# Interface variants of a minibinder against 2-phospho-L-lactate guanylyltransferase

The starting design was a 92-residue minibinder, modelled with its first strand paired alongside a strand of 2-phospho-L-lactate guanylyltransferase from Nocardiaceae. All structures and binding effects described here were computed, and none is an experimental finding.

Target sequence: MLPESPVMTAPSWMAIVPIRRLSEAKSRLAVPNREGYAIAFLKDVLEVLMSSNEIRSVVVTTPDLAVQRHAFGCAVVLEPGTGIDSAIECARNWGRDVGHHGHVLAVLPDLPALQVSELDRMLQEARKHDRSFHPDSQGDGTTCVTARRAIDLRTKFGPGSANRHRNSSITELGGFGRGLSCDVDTIEDLCKAASLGVGHHTMSLLSGVHGFDPASPR

Starting binder: RRRRLSPRNPNKQIVVASFPSPSGGRSRHVAVVVDPATDEVEVYYSDNVDAADLELVEEDDDGERRYVVRARRADDGSEVEQEILVDRRWRR

Backbone model:
């Protein structure tokens, strides 16, 4: 008789990807076709999430109907558009309503240099903590937030968000690779991401840009 | 009301209309689930929604359908609506 048996159900992460209206996306990215880049970044991130051995499901949450066409293979939550944290909460709440109470990840859609190996190593560490976050490359923003239990996911994204997440009850992560920290808002960010290596959706757009040089952006 | 969230080999398209709560409570959800093998459409809603329906308003040559999802809220009986897209090319 075994009075207690460890049930080794491997936790499956639900990833939540919030994306704003495409017409408002990447306003600081000074290139033609800003919406095309926002879509390319999203698609590259979604492909990494869907190729992960740690992630069972991906939920895109957005107020923009047009985003649905670019989230193939993902559940899509259409939400009211009242802010990124509210969008994440809508997706988390729906996930809980359909039985997902375990590990959740909220991750930005603008990480075109994200690698699946970086993501999986981060998630292996993150599941040891009730809540965690990963800062951006500048150290003052946040690229993702995790919770071991869906009910505990709370996010405060936006400028200065790293400090908002650095309270005593949330663990700061790092050391998994630069693709997890390199969110793209400006042309300088895009050049940095390109030098790290980007997904094929972003690379396809970069290949069409006359005079672009990721190693020497000028 | 159980459904799969984007598994490695997803069998169904899942689109969720999320409606704000007037009282500041939890958002209400209507999930539209399409089986690409049978083209069956199923509608699920959270326990804070009394009724929901779909109205097909447009289908294009590529098989993309635009629906209006209408939901009646349990707590005040008000109705809300949201457009969604359903892409029949999923069966490809």

Binder residues Ile14, Val16 and Ser18 formed backbone hydrogen bonds with target Val76 and Leu78, while binder Ile14, Val16 and His29 gathered around target Trp94. The binder's sixth strand met the target helix bearing Leu65 and Gln68.

Each variant was compared with the parent sequence, meaning the best design at that point. Residues below belong to the binder unless assigned to the target.

## The paired strand and its flanks

The swap p.Ser18Leu replaced a first-strand serine that hydrogen-bonded to target Leu78 and rested against target Cys90. Relative to the parent sequence, it probably bound about the same. Leucine met target Val77, Glu79 and Cys90 in a shifted pose, but the backbone bond was lost, perhaps cancelling the added packing.

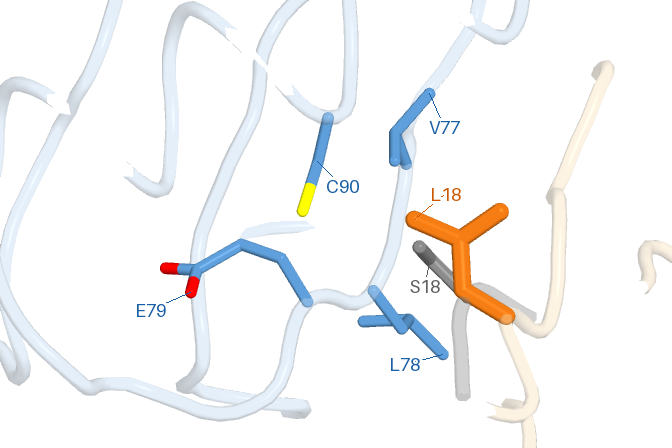
The p.Ser18Leu site, with the old side chain gray, the new one orange, and target Val77, Leu78, Glu79 and Cys90 blue. Here and below, any dashes link polar atoms that lie close in one sampled model; the text goes by what most predictions agree on, which may be fewer bonds.

In p.Leu5Lys/p.Glu64Asn, the loop leucine had contacted target Val98, and the fifth-strand glutamate had formed a salt bridge with target Arg69. Predicted binding went down. Lys5 only grazed the target and Asn64 had no stable partner; either loss could have been responsible.

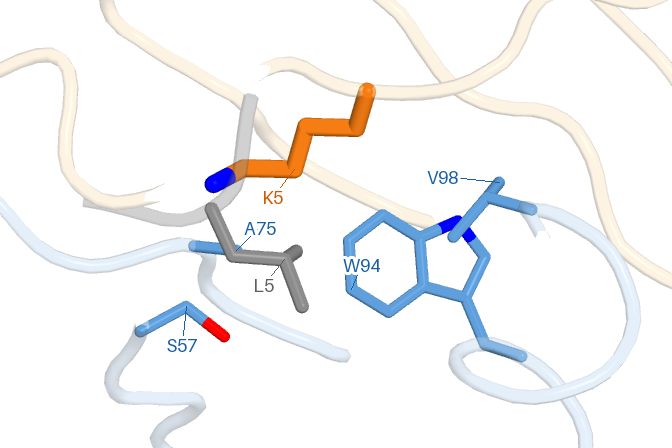
The p.Leu5Lys site near target Trp94 and Val98, with the old binder overlaid on the new pose.

The swap p.Val15Ile enlarged a first-strand residue lying against target Gln68 and Leu78. The resulting binder was predicted to be about as tight as the parent sequence. Isoleucine kept both contacts, its extra methyl group apparently adding little.

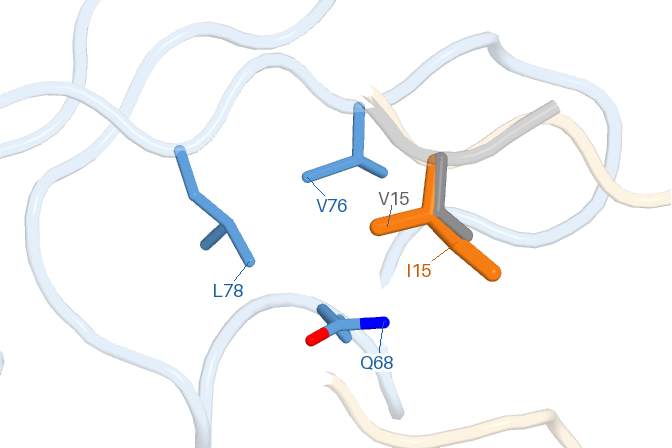
The p.Val15Ile site with target Gln68, Val76 and Leu78.

On the sixth strand, p.Leu85Gln replaced a leucine nestled against target Leu65 and Gln68. The computed change in binding was a decrease. Glutamine kept the backbone hydrogen bond to target Gln68 but stopped packing against it, suggesting that this helix surface suited a nonpolar partner.

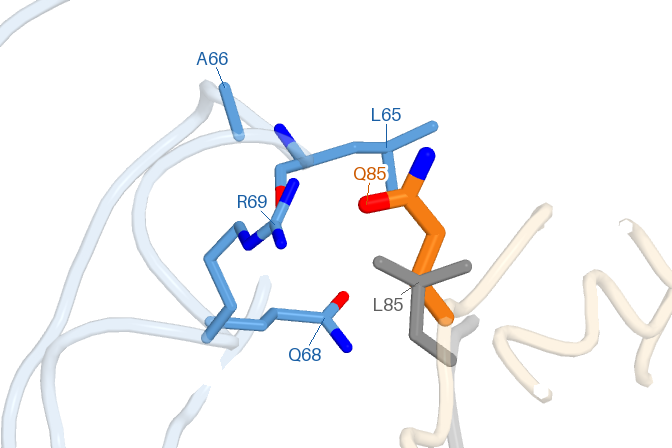
The p.Leu85Gln site with target Leu65, Gln68 and Arg69.

## The surface around target Trp94

The swap p.Arg8Tyr changed a loop arginine that only brushed target Arg56. The prediction for binding was a gain, and Tyr8 entered the parent sequence. Its ring lay against target Ser57 and Ala75, probably supplying packing that the flexible, charged arginine had not.

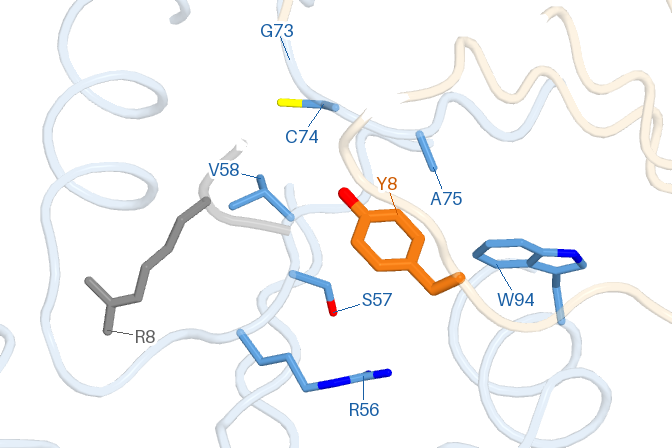
The p.Arg8Tyr site near target Arg56, Ser57 and Ala75, with the old binder overlaid on the new pose.

In p.Ile14Leu, the original side chain touched target Ala75 and Trp94, and its backbone paired with target Val76. Against the parent sequence, modelled binding was far worse. Leucine retained these contacts, so they did not explain the result. Isoleucine's branching at the beta carbon, which favors strands, may have mattered.

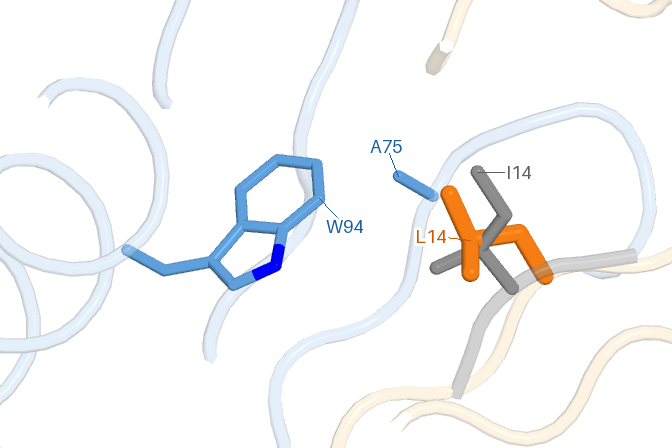
The p.Ile14Leu site with target Ala75 and Trp94.

The swap p.Ala31Arg lengthened a second-strand residue that scarcely reached target Trp94. Relative to the parent sequence, it probably bound far worse. Arginine pressed against that tryptophan, while Ser18 lost contact with target Cys90. A bulky, charged group may have crowded the hydrophobic cluster.

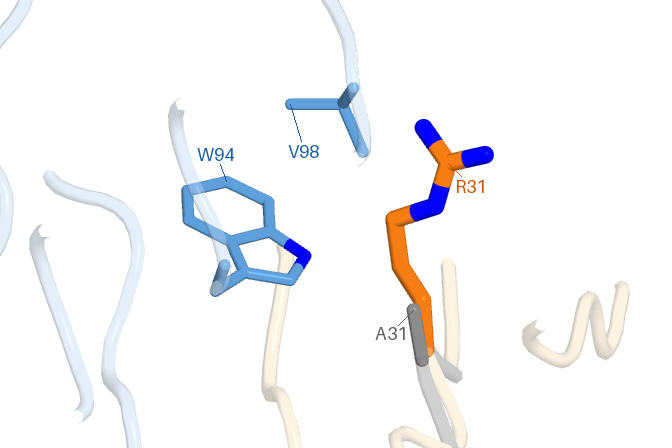
The p.Ala31Arg site with target Trp94 and Val98.

The variant p.Tyr8Arg/p.Val15Pro altered the tyrosine on target Ser57 and Ala75 and the valine on target Gln68. Predicted binding fell sharply, and no reliable pose emerged. The reversion removed a favorable ring, and proline could have distorted the paired strand, but their contributions were not separated.

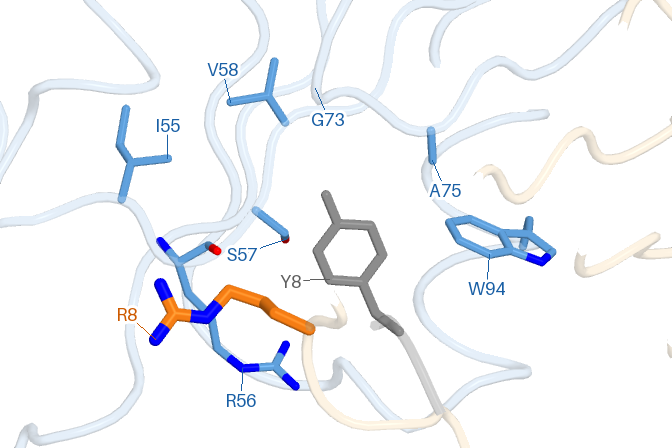
The p.Tyr8Arg site near target Arg56, Ser57 and Ala75, with the variant overlaid on the earlier pose.

The swap p.Ile14Gly removed the side chain contacting target Ala75 and Trp94. The result was predicted to be a much looser binder than the parent sequence. It could not be placed with confidence, plausibly because glycine both removed packing and made the strand more flexible.

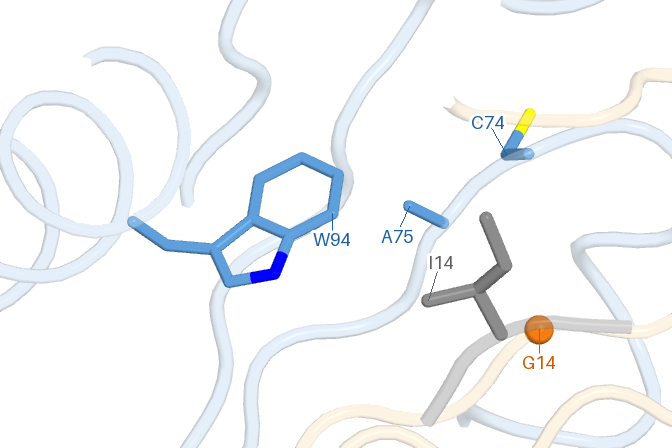
The p.Ile14Gly site with target Cys74, Ala75 and Trp94.

## The loops and the adjoining strand

In p.Ser27Asn, the original loop serine made only glancing contact with target Asn93. Computed binding showed an increase, and Asn27 was carried forward. It merely skimmed target Pro80 and Cys90, and Ser18 lost its packing on the latter, so the contacts offered no clear explanation.

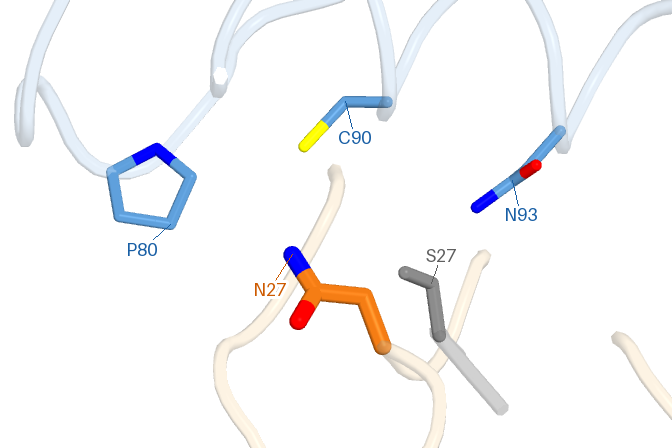
The p.Ser27Asn site with target Pro80, Cys90 and Asn93.

The single swap p.Leu5Lys replaced a leucine then resting on target Asp97 and Val98. The binding prediction was essentially no change. Lysine made no lasting contact, while His29 gained a hydrogen bond to target Asp97. This pointed to p.Glu64Asn as the likelier cause of the earlier paired loss, although the parent sequence had since changed.

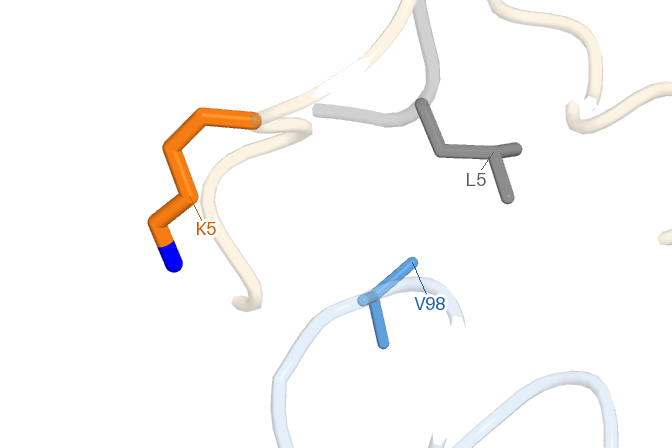
The p.Leu5Lys site near target Val98, with the old binder overlaid on the new pose.

The variant p.Ser6Pro/p.Ile14Val changed a loop serine grazing target Val98 and the isoleucine on target Ala75 and Trp94. Against the parent sequence, modelled binding was better, and both swaps were kept. Pro6 remained peripheral, Val14 held on to target Val76 and Trp94, and Tyr8 picked up packing on target Ala75. Valine preserved beta branching and proline may have stiffened the loop, but neither could be credited alone.

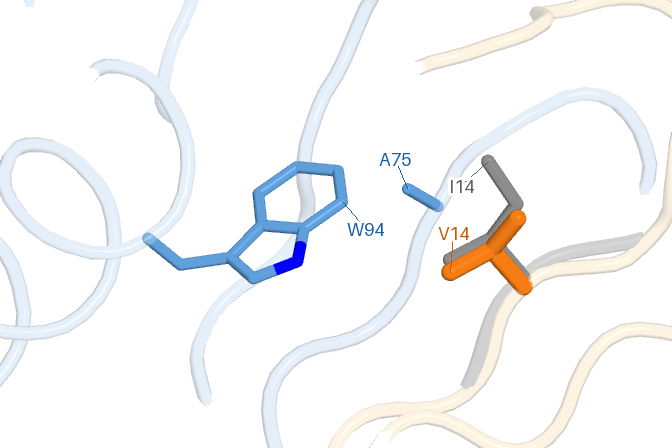
The p.Ile14Val site with target Ala75 and Trp94.

The swap p.Arg89Lys altered a loop residue in faint contact with target Phe72. Relative to the parent sequence, it probably bound about equally well. Lysine kept both the charge and the marginal contact, consistent with a minor role at the interface.

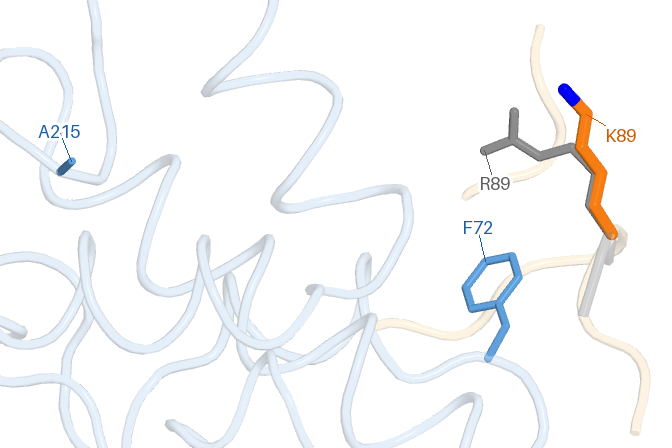
The p.Arg89Lys site with target Phe72 and Ala215.

In p.Tyr8Gln, the tyrosine had come to contact target Ser57, Ala75, Trp94 and Val98, with a backbone hydrogen bond to the last. Predicted binding dropped steeply. Glutamine retained only target Ser57, and Leu85, Asp87 and Trp90 also lost contacts. Although other contacts formed, they apparently could not replace the broad aromatic ring.

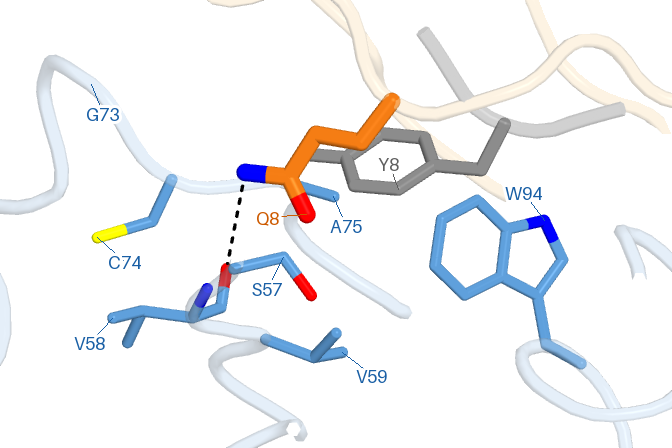
The p.Tyr8Gln site with target Ser57, Ala75 and Trp94.

## The edges near target Pro80 and Phe72

The swap p.Pro20Met replaced a loop proline lying against target Pro80. The resulting binder was expected to be about as tight as the parent sequence. Methionine met the same residue, and its longer chain found no additional partner.

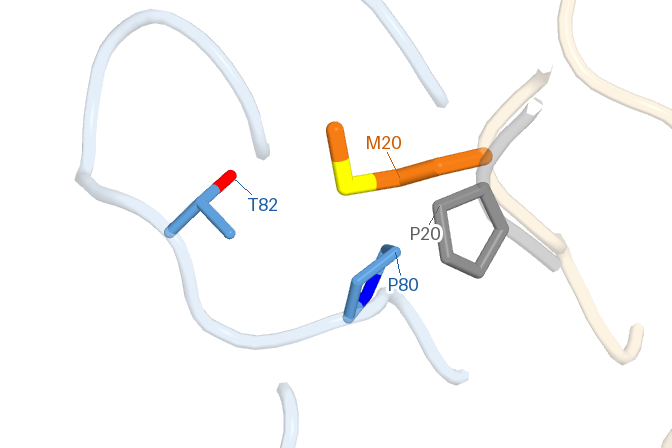
The p.Pro20Met site with target Pro80 and Thr82.

With p.Pro20Ser, the same proline on target Pro80 gave way to a small polar residue. The computed change in binding was negligible. Serine also maintained the contact, suggesting little dependence on size or rigidity here.

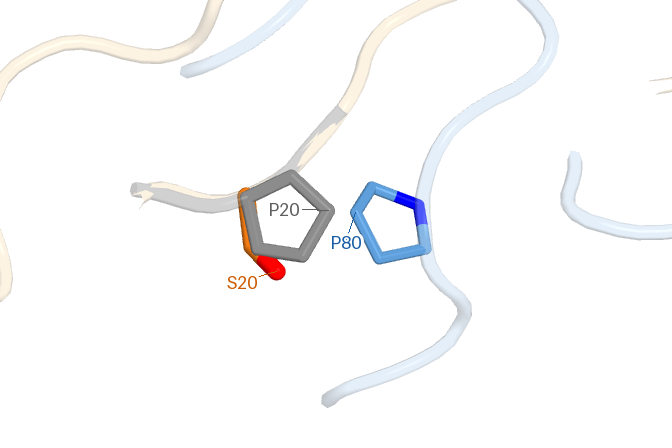
The p.Pro20Ser site with target Pro80.

The swap p.Ala17Lys changed a first-strand alanine that lightly touched target Leu78. The prediction for binding was a large loss. Lysine touched that residue just as lightly, and Val15 and Ser18 even gained packing, leaving the loss unexplained by contacts. A long, charged side chain might have disturbed the binder's own fold.

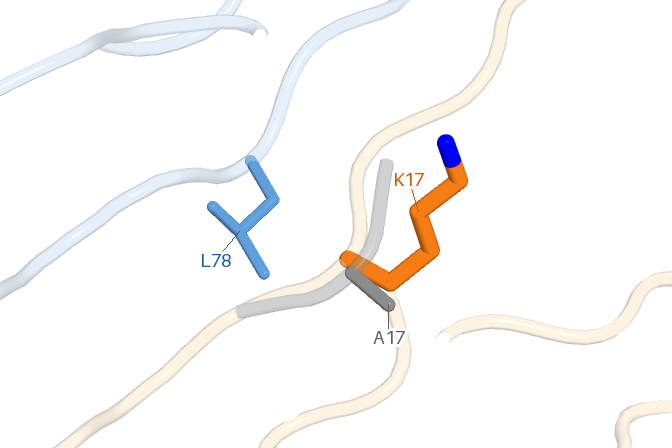
The p.Ala17Lys site with target Leu78.

In p.Asp87Ser/p.Arg92Tyr, the sixth-strand aspartate had leaned on target Phe72, and the terminal arginine had hydrogen-bonded to the backbone of target Arg56. Against the parent sequence, modelled binding was worse. Ser87 had no steady partner, and Tyr92 only brushed target Phe72. Trp90 lost its packing there and Arg91 its backbone bond to target Gly73, suggesting that one or both swaps loosened the tail.

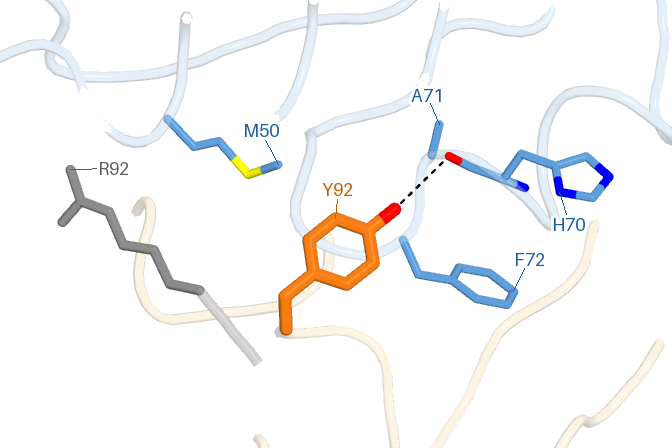
The p.Arg92Tyr site near target His70, Ala71 and Phe72, with the old binder overlaid on the new pose.

## The whole interface

The best design carried p.Ser6Pro/p.Arg8Tyr/p.Ile14Val/p.Ser27Asn. It was predicted to bind far better than the starting design, through a confidently modelled interface.

Final binder: RRRRLPPYNPNKQVVVASFPSPSGGRNRHVAVVVDPATDEVEVYYSDNVDAADLELVEEDDDGERRYVVRARRADDGSEVEQEILVDRRWRR

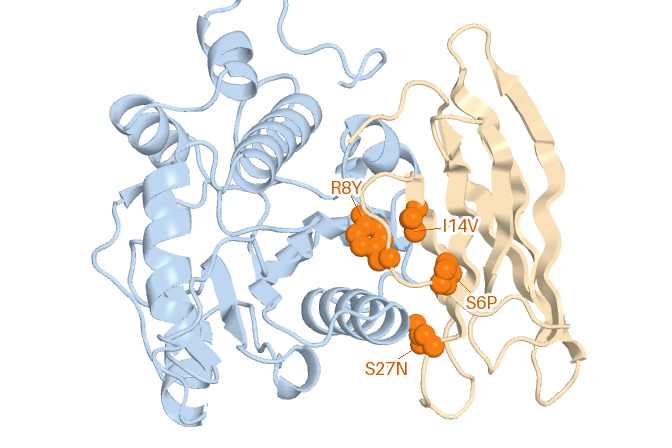
The final complex, with the target pale blue, the binder pale orange, and side chains differing from the start as orange spheres.

The predictions favored a binder that paired positions 14, 16 and 18 with target Val76 and Leu78 and surrounded target Trp94 with Tyr8, Val14, Val16 and His29. The clearest preferences were an aromatic ring at position 8 and a beta-branched residue at 14; Val16 and His29 were never varied. Also favored were valine or isoleucine at 15, small alanines at 17 and 31, nonpolar leucine at 85 and, for unclear reasons, asparagine at 27. Support for Pro6, for Glu64 opposite target Arg69, and for Asp87 and Arg92 came only from paired swaps.

Positions 5, 18, 20 and 89 tolerated the single swaps tried. The predictions argued against leucine or glycine at 14, flexible polar residues at 8, glutamine at 85, long cationic side chains at 17 or 31 and, less directly, proline within the paired strand.